# Side-chain changes in a minibinder against a putative restriction endonuclease

The target was a putative restriction endonuclease domain-containing protein.

Target sequence: MLENIATSSGVSPLPSVESEDETAMPSLNHSYICLQILKQLISNETIEPLPELTLDIANGLTPGISIFPKAKIQSNPFRDILRFQERPILAIEVVSSSQIIQEMLQKATQLVNEGVKVVWTVEPYSRTVFVTTQNGETLFHEELIENEGIQVDFSKFFPKKIN

Starting 64-residue minibinder: MTAAERALLRRLTAELREVIDDPEEADAMGRVIIGWFQTLTPGGDYSPEIREYVREFVAEKLAQ

The two are predicted to dock like this:
Amino acid sequence: MLENIATSSGVSPLPSVESEDETAMPSLNHSYICLQILKQLISNETIEPLPELTLDIANGLTPGISIFPKAKIQSNPFRDILRFQERPILAIEVVSSSQIIQEMLQKATQLVNEGVKVVWTVEPYSRTVFVTTQNGETLFHEELIENEGIQVDFSKFFPKKIN
Amino acid sequence: MTAAERALLRRLTAELREVIDDPEEADAMGRVIIGWFQTLTPGGDYSPEIREYVREFVAEKLAQ
């Protein structure tokens, strides 16, 4: 049965808080860092970076940013897709303070096993990025990262303390 | 997290605070490295070889 189709009313805007994706509510820092990453990606005209896209993996894994070849993405305002079946080239996850690194790396491995070529797991407080492929993980600190022709310079935008 | 993992995290964080000025940043780095260990060695096998690899990473990446 279910009530969520008629979203014109506030009858039950929160049908459930349970999530298998371990989704925490996005904080300001999480959103800000996602924006900074997107700002660097937008100038690359061969790709389409899509924030918060639900993939048809497990119960709907939703990376913070999913990056596709531009030709694979055509929005249709008259026919929406709720769980996208194509796999991104690169998925980027930004870790929040409520998330456990081991679990985020397990999610990254799951995404790779489902056909995502590369996953970047970004931890903003240590200013680190894990790069996960089918060959394992490599850890980077505050530097330019490039995979599959897609690059982000992580040395330029992590929050710094103010003295 | 197991008791062994918590003990390793405390020791690693103490070492990281010697080279990272901000204690919150050092603590976050400790959690990152322990989480990586948990992925590499399910069940908490902290062999000397893995510890040496992490020590080399810290020295190489954080010295820059």

The target site comprised strand residues (E123, R127, T128, F130, E137, L139, H141), helical residues (I101, Q102, L105) and loop residues (Y125, S126, E142). All structures and outcomes were computed, and none was measured. Each trial changed the best design so far, called the reference.

## 1. V32R

The main finding for V32R was that it greatly weakened the predicted interaction. In the binder's second helix, V32 had rested against target I101, E123, F130 and L139. No reliable pose emerged with arginine, which was probably too long and polar for this largely hydrophobic patch.

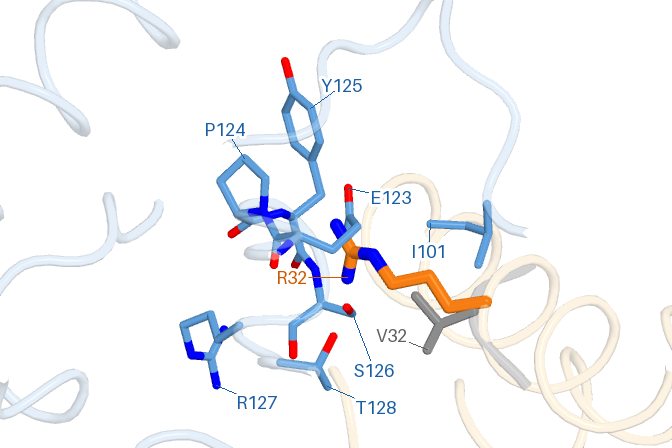
V32R laid onto the reference pose near target I101, E123 and T128, with the old side chain gray, the new one orange and target residues blue. Each close-up shows one of several predicted models, with close polar atoms joined by dashes; the text goes by what most predictions agree on, which may be fewer bonds.

## 2. E25I and W36Q

For this binder, E25I with W36Q hindered predicted binding. E25 had formed a salt bridge with target R127, and W36 had covered target F130 and L139. Losing either the charge or the aromatic surface could explain why the variant lacked a dependable pose.

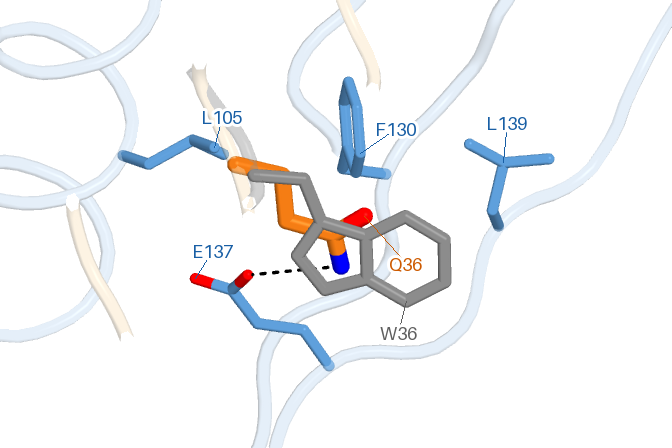
W36Q beside target L105, F130, E137 and L139.

## 3. D22E and R31M

With D22E and R31M, the modelled grip was far looser than before. Binder D22 had touched target K161, while R31 had only grazed target I101. These modest contacts did not explain the large effect, and the new placement was uncertain.

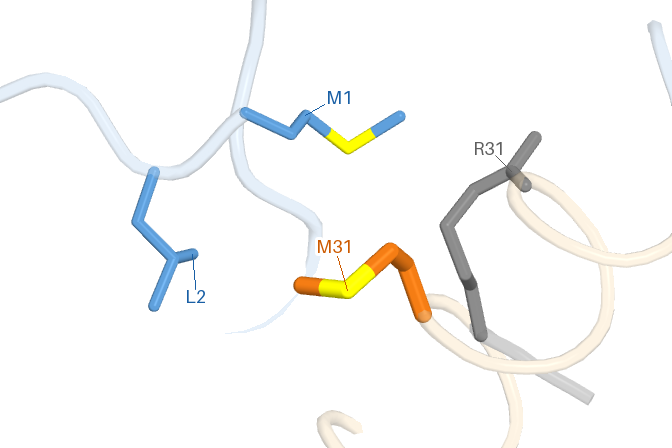
R31M with target M1 and L2.

## 4. D22E, E25L, V32Y and L62N

This trial examined D22E, E25L, V32Y and L62N. Predicted binding was sharply diminished, with no reliable pose. Leucine could not keep the salt bridge to target R127, and tyrosine may have crowded valine's place beside target F130, although neither effect was isolated.

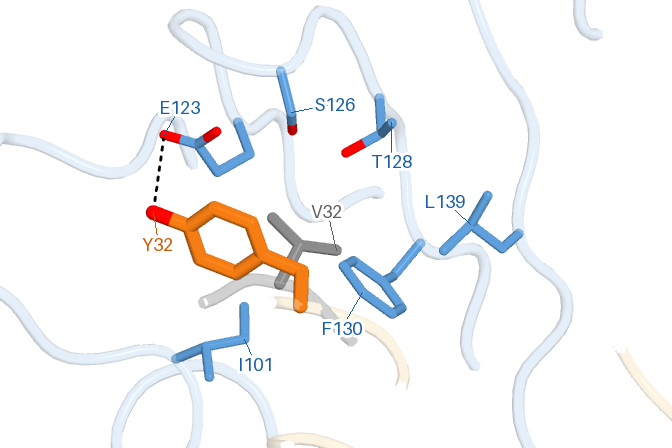
V32Y among target I101, E123, F130 and L139.

## 5. T2S, A4S, A28H and M29L

T2S, A4S, A28H and M29L left a much weaker predicted binder. Binder T2 and A4 had made no lasting contact, whereas A28 had lain against target Y125 and S126, and M29 against target S126 and T128. The latter two changes were thus likelier causes, but no trustworthy pose supported this.

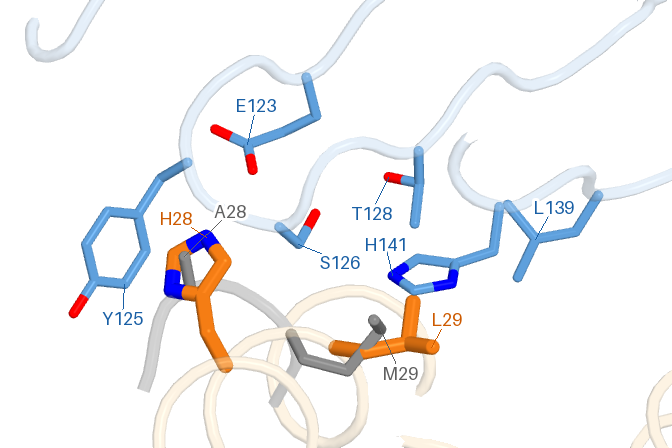
A28H and M29L near target Y125, S126 and T128.

## 6. E60N

E60N strengthened the predicted interaction and entered the reference. Neither side chain at this third-helix position steadily touched the target, suggesting an indirect effect. Binder M29 gained packing and K61 a hydrogen bond with target H141, while binder D22, F57 and L62 lost contact with target K161, L139 and H141, respectively.

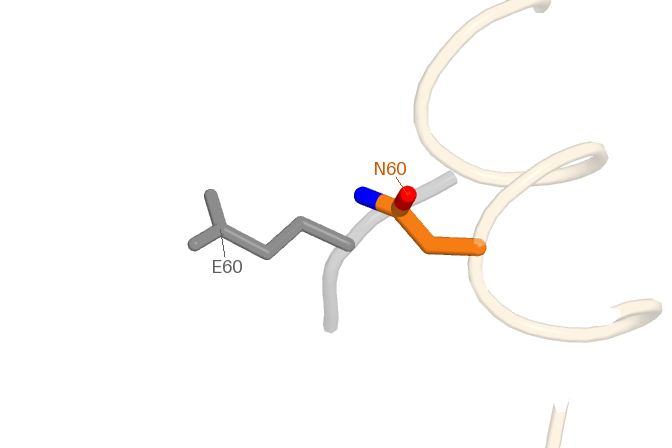
E60N, with no target residue close enough to draw.

## 7. D21H, E25L, Q38P and L40I

Together, D21H, E25L, Q38P and L40I severely hindered modelled binding and left the pose unresolved. Q38 had leaned on target Q102, and proline there probably disturbed the second helix. Any relief from removing E25's negative charge near target E142 was evidently insufficient.

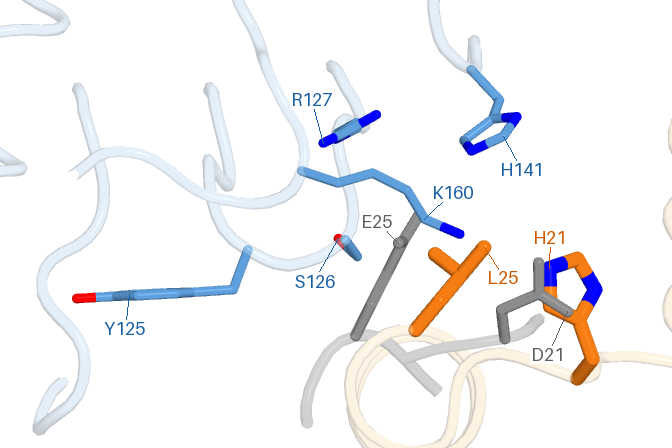
E25L and D21H laid onto the reference pose near target R127, H141 and K160.

## 8. D21S, D22E, E25R and A28V

The variant carrying D21S, D22E, E25R and A28V had a far looser predicted grip and no settled placement. Neither binder loop residue, D21 or D22, had held a steady contact. Arginine may have repelled target R127, or branched valine may have fitted poorly against target Y125 and S126.

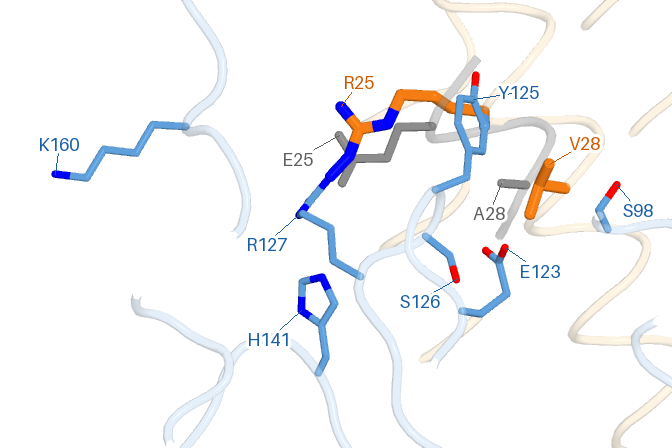
E25R and A28V near target Y125, S126 and R127.

## 9. A28R, G35A, W36F and E49D

Here A28R, G35A, W36F and E49D were examined. Computed binding was greatly diminished, although R28 gained a salt bridge with target E123 and A35 packed against target I101. F36 kept contact with target F130 and L139 but lost tryptophan's contact with target L105 and hydrogen bond to target E137. With D49 outside the interface, the smaller ring, which lacks an NH donor, was a plausible cause.

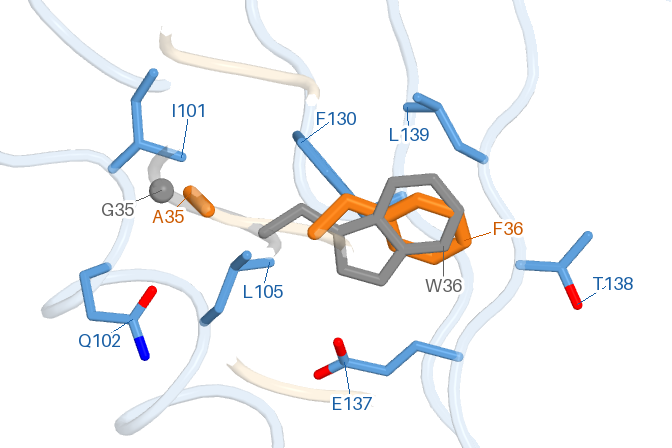
W36F and G35A near target I101, L105, F130 and E137.

## 10. A28H, M29L, W36Y and T39S

A28H, M29L, W36Y and T39S produced a much weaker predicted binder, whose pose was uncertain. All four lay on the second helix. Tyrosine may have failed to reproduce tryptophan's broad packing and bond to target E137, but the other changes could also have contributed.

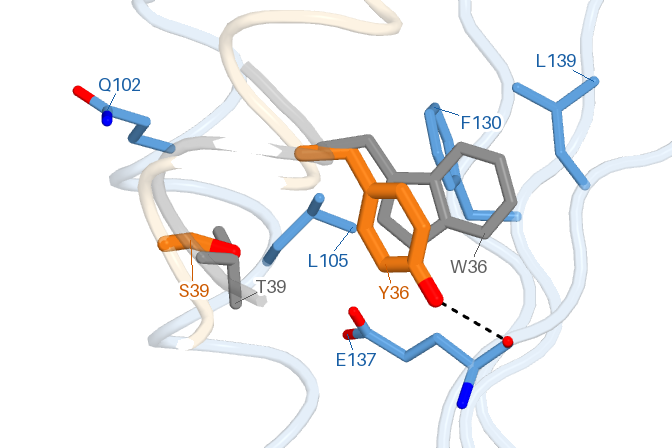
W36Y and T39S beside target Q102, L105, F130 and E137.

## 11. E15R

The finding for E15R was that it weakened the predicted interaction. This first-helix position made no persistent contact before or after. Binder Y53 gained contact with target L139, while K61 lost its hydrogen bond to target H141, a possible indirect cause.

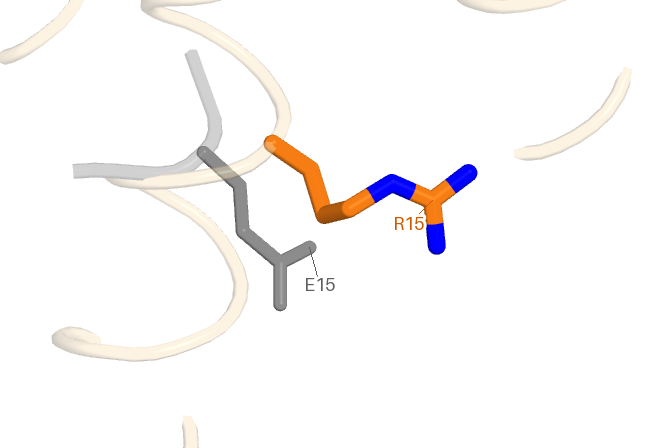
E15R, with no target residue within drawing distance.

## 12. V32I and L40I

For this binder, V32I with L40I strongly hindered predicted binding, and no pose was convincing. V32 had nestled among target I101, E123, F130 and L139, whereas L40 had merely brushed target E137. Even one extra carbon at position 32 may therefore have been too much.

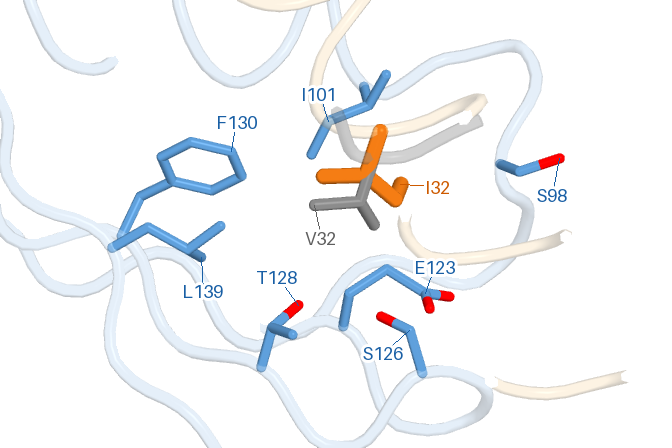
V32I among target I101, E123, F130 and L139.

## 13. M29L and G35A

With M29L and G35A, the modelled grip was tighter than before, and both were carried forward. L29 kept methionine's contact with target S126 but not with T128 or H141. A35 packed against target Q102, which glycine had scarcely reached, and may also have steadied the helix. Each change had appeared in a rejected combination, showing how grouped changes can mask acceptable ones.

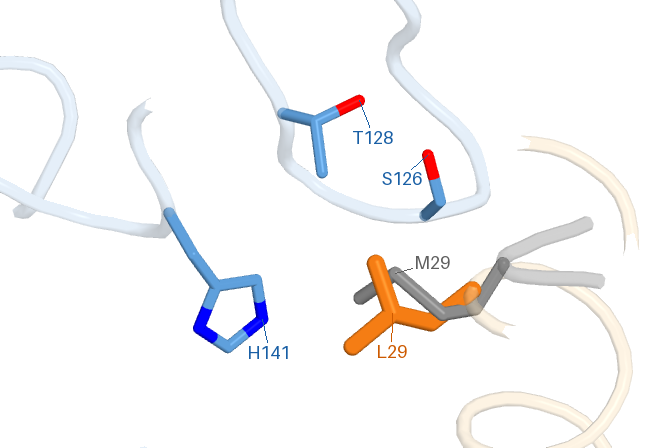
M29L beside target S126, T128 and H141.

## 14. D27E, A28R, I33L and E56R

This trial examined D27E, A28R, I33L and E56R. Predicted binding was enhanced, and all four joined the reference. R28 retained alanine's contacts with target Y125 and S126 and added a salt bridge to target E123. It was the likeliest contributor, since binder positions 27 and 56 had no steady contacts and position 33 still only skimmed target L139.

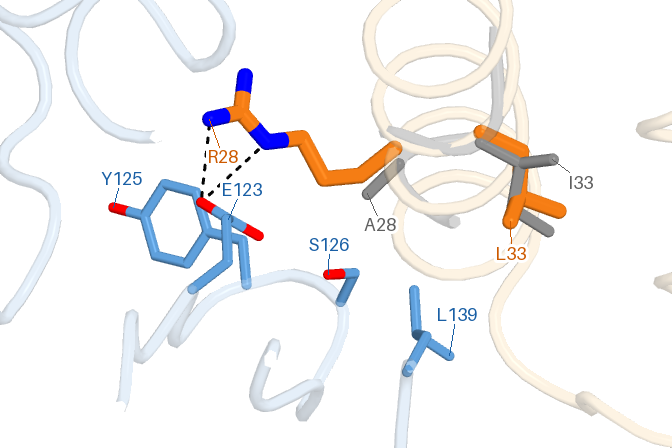
A28R and I33L with target E123, Y125, S126 and L139.

## 15. T39I

T39I left a far weaker predicted binder, without a reliable pose. In the second helix, T39 had rested on target Q102. Replacing its hydroxyl with a bulkier hydrocarbon group may have suited this polar neighbour poorly.

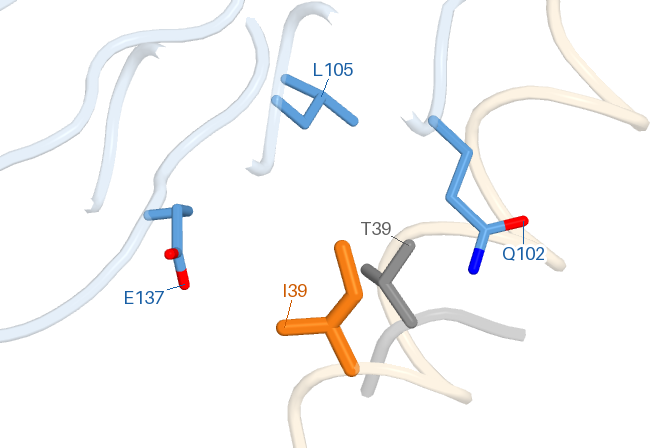
T39I near target Q102, L105 and E137.

## 16. V32T and Y53L

V32T with Y53L greatly weakened the computed interaction. T32 kept contact with target F130 but lost E123, and third-helix L53 touched target I5 where tyrosine had grazed target L139. Threonine resembles valine in size, so its polarity may have mattered, though Y53L could not be excluded.

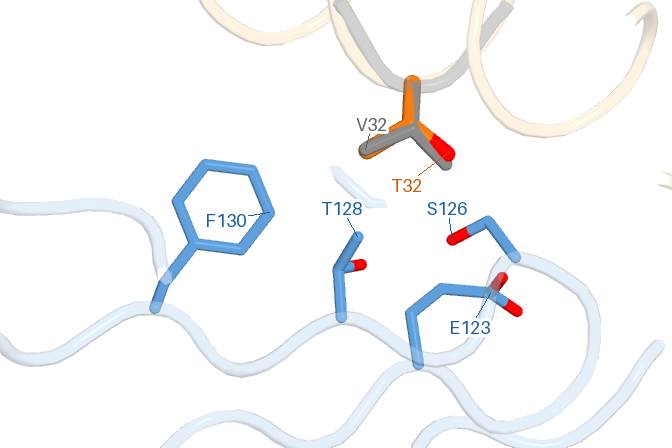
V32T near target E123 and F130, with the old binder laid onto the new pose.

## 17. L29A and F57M

For this binder, L29A with F57M severely hindered predicted binding. L29 had packed against target S126, and F57 against target H141. Shortening one and removing the other's ring probably reduced packing, although the new pose was too uncertain to tell.

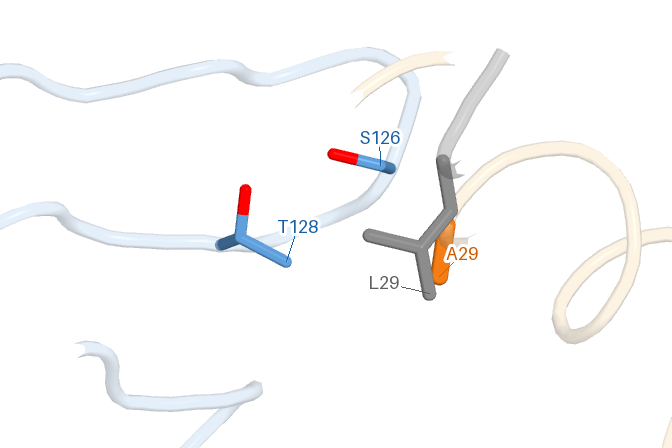
L29A beside target S126 and T128.

## 18. R28F

The R28F variant's predicted grip was far looser than before. Phenylalanine touched target E123 and Y125 but could not form the salt bridge, and lost contact with target S126. The pose shifted, removing binder E25's packing against target R127 and V32's against target E123. This single change suggested that arginine helped position the helix.

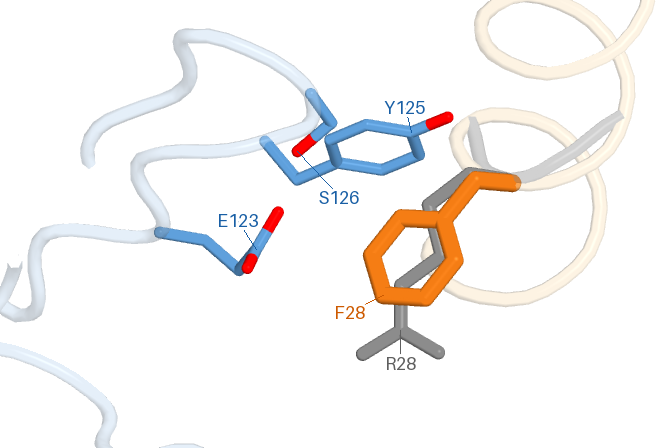
R28F near target E123, Y125 and S126, with the old binder laid onto the new pose.

## 19. E25K, L29A, F57H and K61Q

Here E25K, L29A, F57H and K61Q were examined. Modelled binding was greatly diminished, with no dependable pose. E25K reversed a charge paired with target R127, L29A shortened the side chain touching target S126, and the others replaced both partners of target H141. Any of these could have contributed.

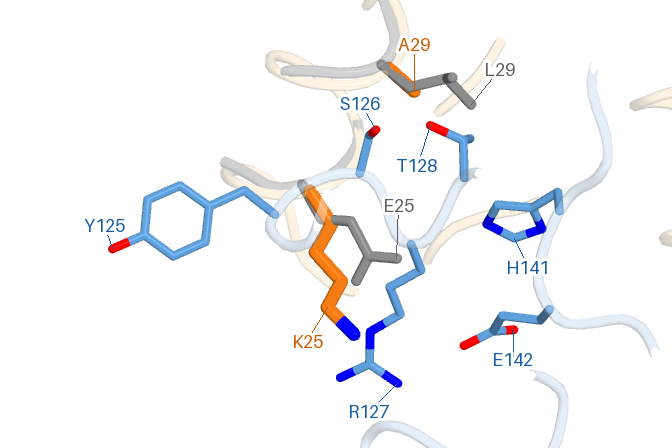
E25K and L29A laid onto the reference pose near target S126, R127 and E142.

## The resulting design and the target's preferences

The best design came from trial 14 and carried D27E, A28R, M29L, I33L, G35A, E56R and E60N. Its predicted binding was far better than the starting design's, and its interface was modelled with confidence.

Final sequence: MTAAERALLRRLTAELREVIDDPEEAERLGRVLIAWFQTLTPGGDYSPEIREYVRRFVANKLAQ

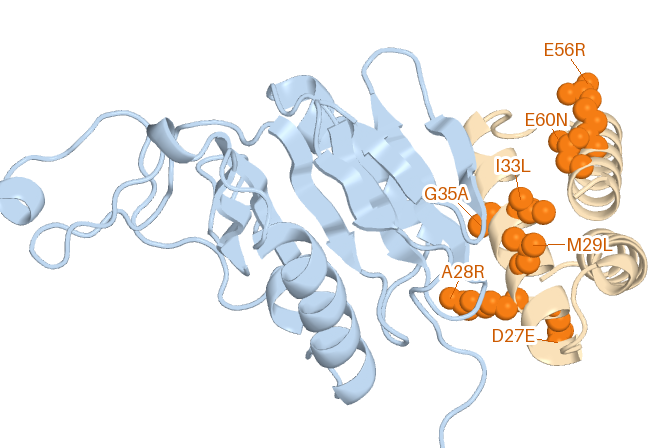
The final complex, with the target pale blue, the binder pale orange and side chains differing from the start as orange spheres.

The predictions favored an interface carried by the binder's second helix. At its centre, small, nonpolar V32 met target E123 and F130, while W36 covered target L105, F130 and L139 and donated a hydrogen bond to target E137. Binder E25 and R28 supplied charges complementary to target R127 and E123. Binder L29 packed against target S126, and compact A35 joined polar Q38 and T39 around target Q102. From the third helix, aromatic F57 and hydrogen-bonding K61 engaged target H141.

Single changes that the predictions disfavored were V32R, R28F, T39I and, less severely, E15R. Evidence from combinations alone also argued against other replacements of V32, replacing W36 or E25, trimming L29 to alanine, and putting proline in the second helix.